A nanobody against a STAS-like domain

A glutamine at the end of a helix, offering its polar amide beside a run of hydrophobic residues, was the landmark of this binding site. It belonged to our target, a STAS-like domain-containing protein from Xanthomonadaceae. The structures and binding outcomes described here all came from computer prediction, and none was measured.

The target sequence: MNDQVAEADMPREFVYSVAKSYTRFPGGRRRKHGEHSGEEFRESVVLPLLAQYDLITFDLTGSAGYSSGFLDEAFGELGSILGFKEARRRIKIVADDDPDAVETAWQRIRDAASEKRGH

The starting nanobody: QVQLQESGGGLVQAGGSLRLSCAASRSIFGNYVMNWYRQPPGMQRELVATILTIGNTIYADSVKGRFTISRDRARNTVYLQMNSLKPEDTGVYYCNAVLVRARSIRADTYWGQGTQVTVSS

Modelled complex:
């Protein structure tokens, strides 16, 4: 028995637009490589939002493009931090104009999660 | 650890304004996400406004355009400017700090004691 969870069972969700809220021009992998890096995005946006919301949709639509380094550092590192099952439960990634970026992000999450689990 | 103390609550008529303050016992810049929550009478606490470590702000739909979260480095304080207040804005307002870690979603969370806001019609 535990009925205090009834109101807390509703997921808190948020949609974060990279182009509108962060930058139209994502940079490279790490802060040392320039502004708006995947590292900066993970530490300053992704992890804080996951600390506050049960589900975050990252909308990648409208940016000039994403390097594989940006995607790996921004999202792929969630595989090593959370594991694949938890990452899939906690985030969605959408890109109306760049479905290859979505696929790349999830492949990097899966690869990093495989390294965390051990081979 | 950080200690948080809210002030500025009170009784105000609908259409009025209040500014809430949240004084922090240590620097909240760099590593803390700062939030305002409110708890309406008989209801669960709800997130009202957020300011991320990089300065982005996020608002609940019910307060967009009326409320503004801000922070002041010199005073080590977070504010909530509340304009065009409605009776449904009545509740206890809590300041909340989330210490963000570089490689974890595990975060330390700190709460103030709350300040009452009552909006009369």
């Amino acid at each position: 028995m535990n009925d205090q969870v009834a109101e807390a069972d509703m997921p808190r969700e948020f949609v974060y637009s990279v182009a509108k809220s962060y930058t139209r021009f994502p940079g490279g992998r790490r802060r040392k490589h320039g502004e708006h890096s995947g590292e900066e995005f993970r530490e300053s946006v992704v992890l804080p939002l996951l600390a506050q919301y049960d589900l975050i949709t990252f909308d990648l639509t409208g940016s000039a493009g994403y390097s594989s380094g940006f995607l790996d550092e921004a999202f792929g590192e969630l595989g090593s931090i959370l594991g694949f099952k938890e990452a899939r439960r906690r985030i969605k990634i959408v890109a109306d104009d760049d479905p290859d970026a979505v696929e790349t992000a999830w492949q990097r999450i899966r690869d990093a999660a495989s390294e965390k689990r051990g081979h | 650890q950080v200690q948080l103390q809210e002030s500025g609550g009170g009784l105000v008529q609908a259409g009025g304004s209040l500014r809430l303050s949240c004084a922090a016992s240590r620097s909240i810049f760099g590593n803390y996400v700062m939030n305002w929550y409110r708890q309406p009478p008989g209801m669960q606490r709800e997130l009202v406004a957020t300011i991320l470590t990089i300065g982005n702000t996020i608002y609940a739909d019910s307060v967009k355009g009326r409320f503004t979260i801000s922070r002041d480095r010199a005073r080590n304080t977070v504010y909530l400017q509340m304009n065009s207040l409605k009776p449904e804005d009545t509740g206890v307002y809590y300041c909340n700090a989330v210490l963000v870690r570089a490689r974890s979603i595990r975060a330390d969370t700190y709460w103030g004691q709350g300040t009452q806001v009552t909006v009369s019609s």

Numbering runs sequentially along each chain, without an antibody scheme. That glutamine was Gln52, and the nanobody's three binding loops, CDR1, CDR2 and CDR3, lay across its helix and the neighbouring surface. Each trial changed the best binder so far, which we will call the parent.

1. We begin with R103S in CDR3. The binder's Arg103 formed a salt bridge with target Glu77, hydrogen-bonded to Ser80 and rested on Ile81, though it sat near the like charge of Arg42. The predicted result was a loss of binding, and the parent stayed. Serine only grazed target Leu47 and Ile81, suggesting that arginine's contacts outweighed any repulsion.

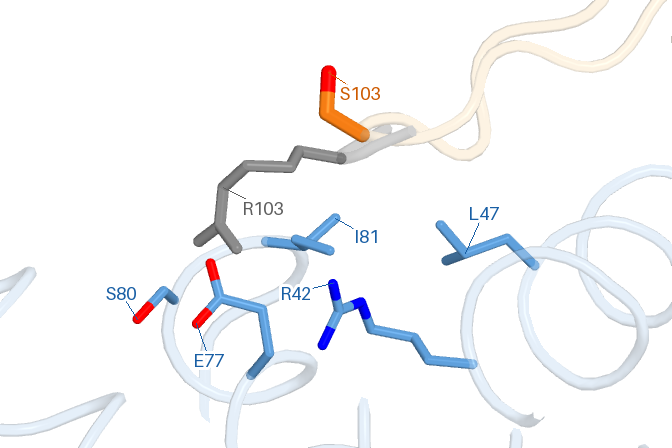
R103S, with the old side chain in gray, the new in orange, and target Arg42, Glu77, Ser80 and Ile81 in blue. Only one of the repeated predictions is pictured each time, with dashes for its possible hydrogen bonds; only those that persist from model to model count as bonds in the text.

2. The binder was altered by N35R in CDR1, where Asn35 hydrogen-bonded to target Gln52. Its modelled grip was greatly loosened, and the change was dropped. No reliable pose emerged, perhaps because arginine was too long for the space.

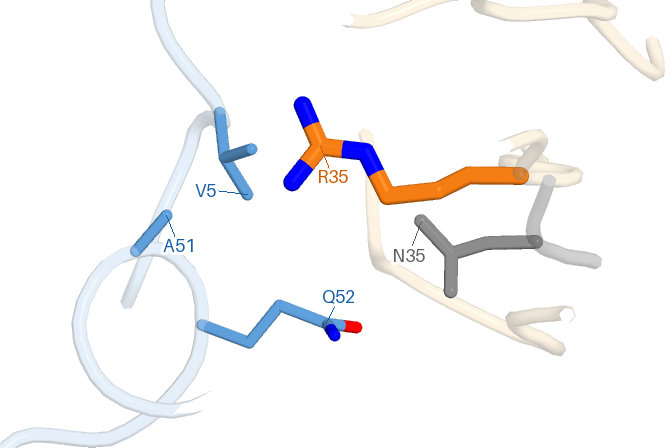
N35R beside target Val5, Ala51 and Gln52.

3. Next came V98L in CDR3, where valine just brushed target Ala51 and Gln52. This made the nanobody bind better in the prediction, and the variant became the parent. Leucine settled against Gln52, its extra length probably closing a gap.

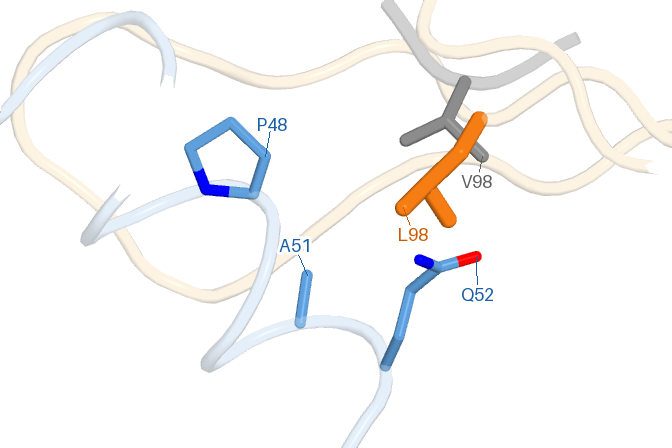
V98L beside target Pro48, Ala51 and Gln52.

4. In CDR2, I58F replaced an isoleucine lying against target Phe14. With this change, the computed association seemed to improve, and it was carried forward. Phenylalanine reached both Phe14 and Tyr16 on the target's strand, while binder Thr50 gained a hydrogen bond to Gln52. A broad ring apparently suited this aromatic patch.

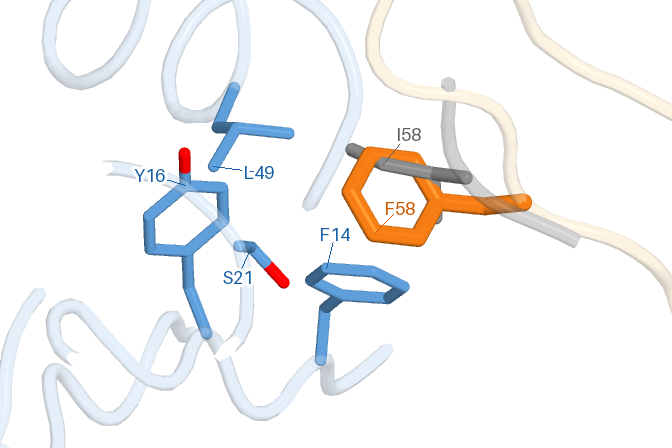
I58F beside target Phe14, Tyr16, Ser21 and Leu49.

5. This trial paired N35Q with S104L in CDR3. Asn35 had its hydrogen bond to target Gln52, and Ser104 skimmed target Leu47 and Ile81. In predicted binding, the advantage went to the parent by a wide margin. The variant could not be placed with confidence. Neither change was isolated, although the result, like trial 2, fitted a need for a short residue at position 35.

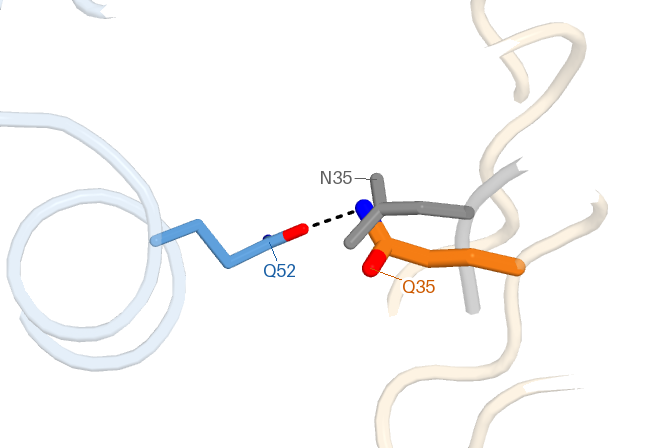
N35Q beside target Gln52.

6. F58V exchanged the ring that covered target Phe14 and Tyr16 for valine. Were the binder to take this on, the expected result would be a large loss of binding, so Phe58 stayed. Valine kept only Phe14, and binder Thr50 lost its hydrogen bond to Gln52. Taking valine, isoleucine and phenylalanine together, greater coverage seemed to pay here.

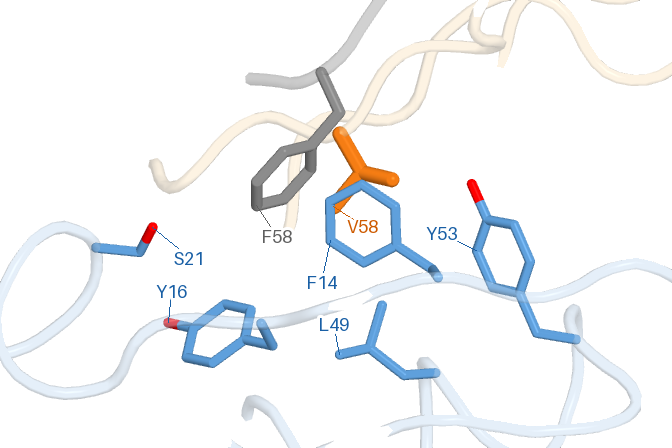
F58V beside target Phe14, Tyr16, Leu49 and Tyr53.

7. The binder was altered by I105A in CDR3, where isoleucine leaned on target Leu50 and Leu82. Its predicted grip stayed about as it was, and the parent was retained. Alanine kept Leu50, gave up Leu82 and made a backbone-to-backbone hydrogen bond with target Ala51, while binder Phe58 picked up target Ser21. The gains may have offset the loss.

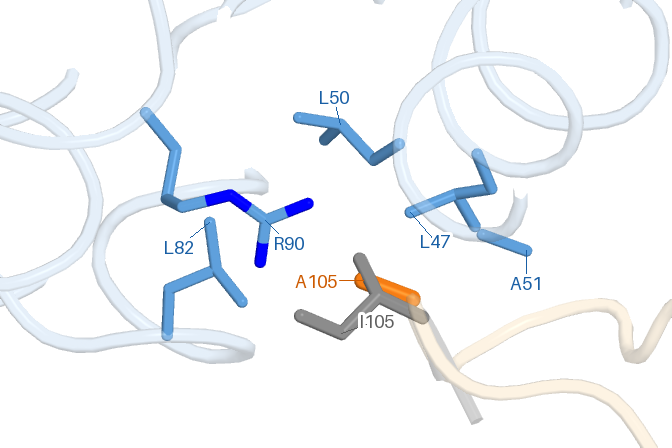
I105A beside target Leu50, Ala51 and Leu82.

8. I54V shortened a CDR2 isoleucine that, in this parent, touched target Tyr22 and Val45. The nanobody was computed to bind much as before, and the change was not adopted. Valine met target Ser44 instead, and binder Val100 gained contact with target Leu47 and Ala51. A slightly smaller hydrophobic residue appeared tolerable.

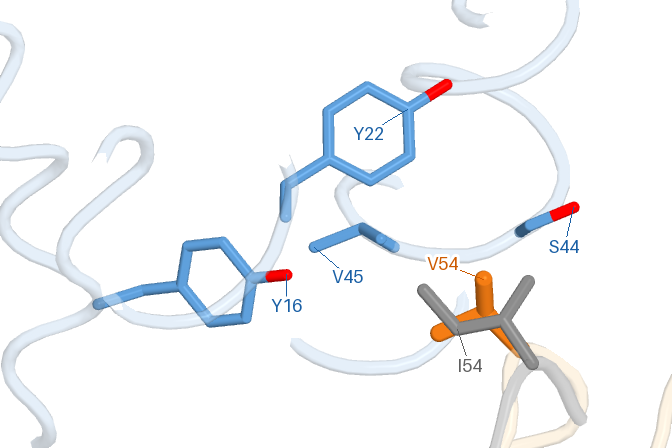
I54V beside target Tyr22, Ser44 and Val45.

9. I54S and N56R came together in CDR2. Ile54 rested on target Tyr22 and Val45, while Asn56 lay against target Tyr16 and hydrogen-bonded to it and to the backbone of Ser21. With both changes, the modelled association seemed to deteriorate sharply, and both were discarded. There was no trustworthy pose to inspect. Lost hydrophobic surface, broken hydrogen bonds or arginine's bulk could each have contributed.

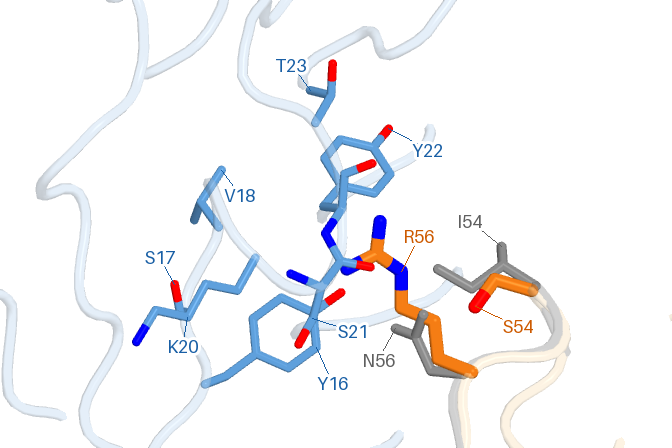
I54S and N56R laid onto the parent's pose, near target Tyr16, Ser21 and Tyr22.

10. T53P in CDR2 was combined with I105A. Thr53 scarcely reached target Ser44, and Ile105 contacted target Leu50 and Leu82. The predicted advantage went to the variant, which became the parent with both changes. Proline nestled against target Pro48, and alanine kept Leu50. Binder Ile54 gained target Glu40 and binder Val100 gained target Leu47, while the binder's own Leu47 left target Tyr53. Since I105A alone had made little difference to the same parent, proline probably supplied the gain, through packing or by steadying the loop.

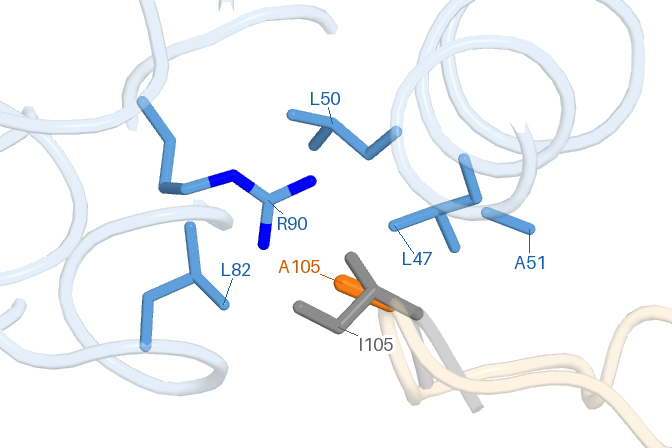
I105A beside target Leu47, Leu50 and Leu82.

11. L98T put threonine in place of the CDR3 leucine that pressed on target Gln52. The computed result was weaker binding, and Leu98 remained. Threonine lay against target Ala51 instead, as did binder Ala107. These contacts apparently could not replace leucine's reach to Gln52, in keeping with the similarly shaped valine we started with.

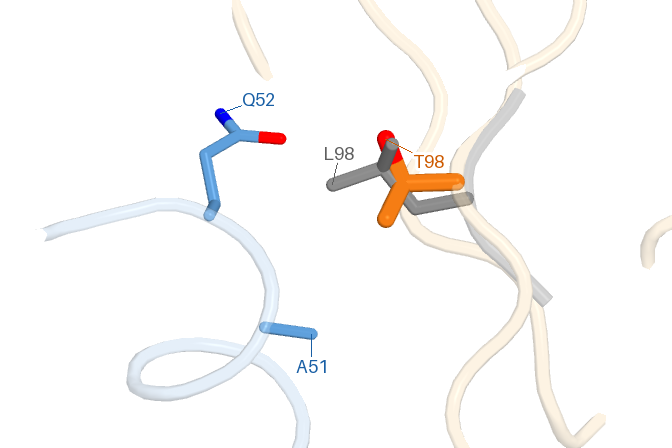
L98T beside target Ala51 and Gln52.

12. The binder was altered by T50Y in CDR2, where threonine hydrogen-bonded to target Gln52. Its predicted grip was loosened, and the parent stood. Tyrosine made contact with target Gln52 and Tyr53 and hydrogen-bonded to the latter, so the contacts alone did not explain the result. The lost bond to Gln52 may have mattered more, and binder Asn56 also stopped packing against target Ser21.

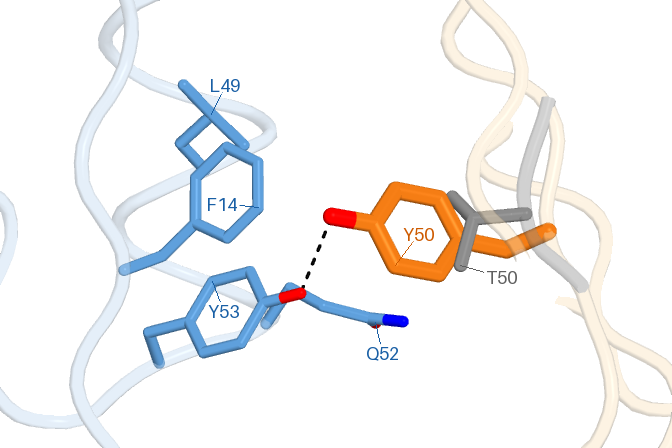
T50Y beside target Phe14, Leu49, Gln52 and Tyr53.

13. L98P brought us back to the leucine against target Gln52. This change made the nanobody bind far worse in the model and was rejected. Proline touched target Ala51 and Gln52, but the binder moved, and its Val100 traded target Leu47 and Pro48 for Ala51. Proline restricts the backbone and lacks an amide hydrogen, so it may have distorted the base of CDR3.

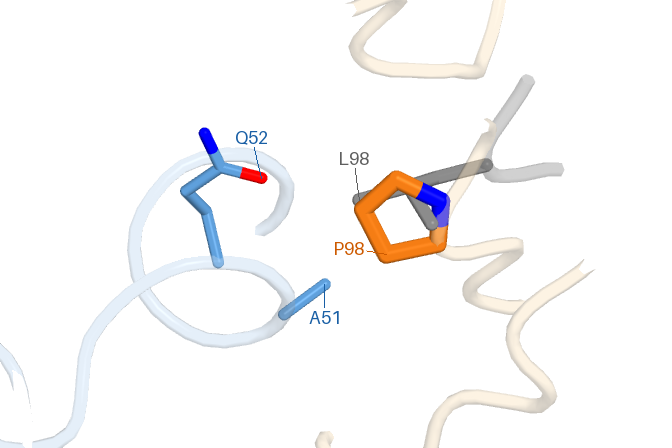
L98P beside target Ala51 and Gln52.

14. L52S replaced the CDR2 leucine that sat on target Leu49. With serine there, the predicted association seemed to deteriorate badly, and leucine was kept. The binder found no dependable position. A small polar side chain presumably could not stand in for the hydrophobic contact between the leucines.

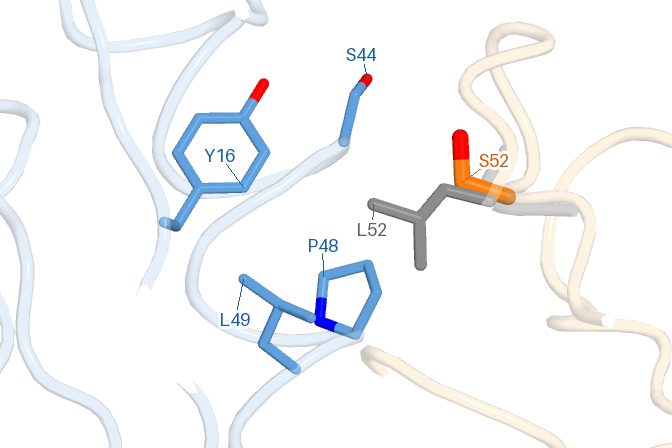
L52S laid onto the parent's pose, near target Tyr16, Pro48 and Leu49.

15. R106S removed a CDR3 arginine that had only a glancing contact with target Ala51. Against the parent, computed binding was roughly a tie, and the parent stayed. Serine brushed Ala51 just as lightly. Unlike binder Arg103, this arginine had no salt bridge with the target to lose, which probably explained the difference.

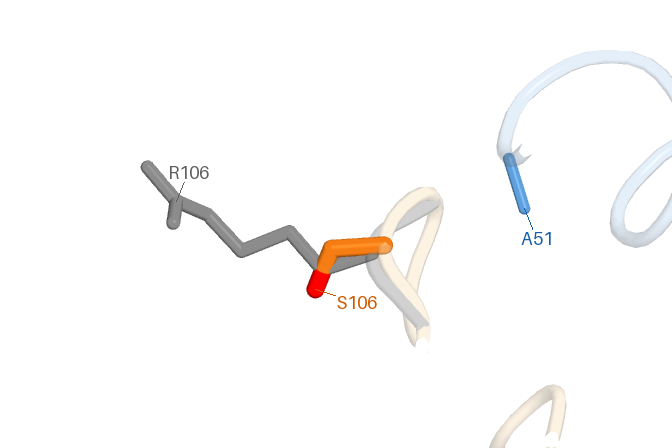
R106S beside target Ala51.

16. L52F was paired with I54S. Binder Leu52 rested on target Leu49, and Ile54 by now spanned target Tyr22, Glu40, Ser44 and Val45. Were the binder to take on both, the expected result would be a large loss of binding, so neither was kept. Phenylalanine contacted target Pro48, Leu49 and Gln52, but serine held only Ser44. The binder shifted, and its Asn56 lost packing against target Tyr16 and Ser21. Crowding by the ring, the loss of isoleucine, or both could have been responsible.

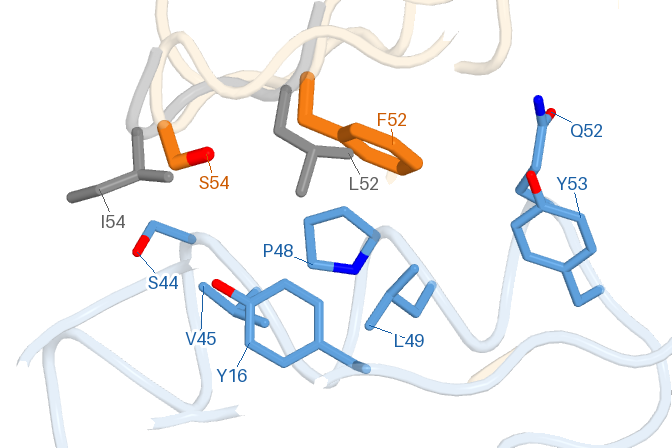
L52F and I54S beside target Ser44, Val45, Pro48, Leu49 and Gln52.

The best design overall came from trial 10. It carried T53P, I58F, V98L and I105A, had a confidently modelled interface, and was predicted to bind far better than the starting nanobody.

Its sequence: QVQLQESGGGLVQAGGSLRLSCAASRSIFGNYVMNWYRQPPGMQRELVATILPIGNTFYADSVKGRFTISRDRARNTVYLQMNSLKPEDTGVYYCNALLVRARSARADTYWGQGTQVTVSS

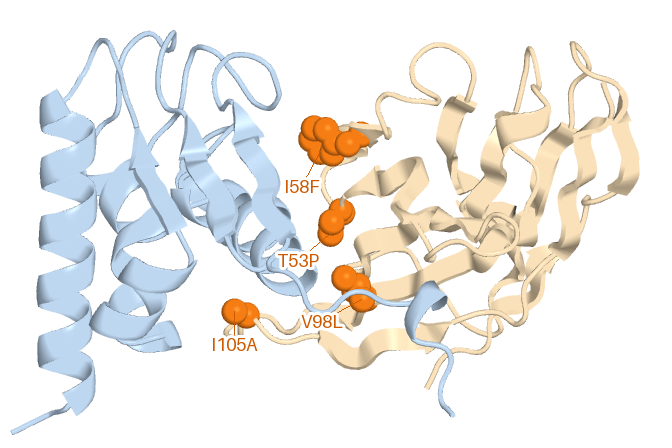
The final complex, with the target pale blue, the binder pale orange, and the side chains from T53P, I58F, V98L and I105A as orange spheres.

So what did this target want? The predictions favored a close fit around its Gln52, with short polar residues, the binder's Asn35 and Thr50, supplying hydrogen bonds and Leu98 supplying packing. Along the target helix from Leu47 to Leu49, they favored nonpolar cover from binder Val33, Leu52, Pro53 and Val100. At the target's aromatic patch of Phe14, Tyr16 and Tyr22, they favored a ring at binder position 58, alongside hydrogen-bonding Asn56 and a branched hydrophobic residue at 54. They also favored Arg103 for its reach to target Glu77, whereas binder positions 105 and 106 tolerated smaller residues.

The predictions argued against bulky replacements at binder positions 35 and 50, smaller residues at 52, 58, 98 and 103, and especially proline at 98. Serine at 54 was suspect too, though it only ever appeared with another change. New contacts were no guarantee of stronger predicted binding when they came at the expense of existing ones.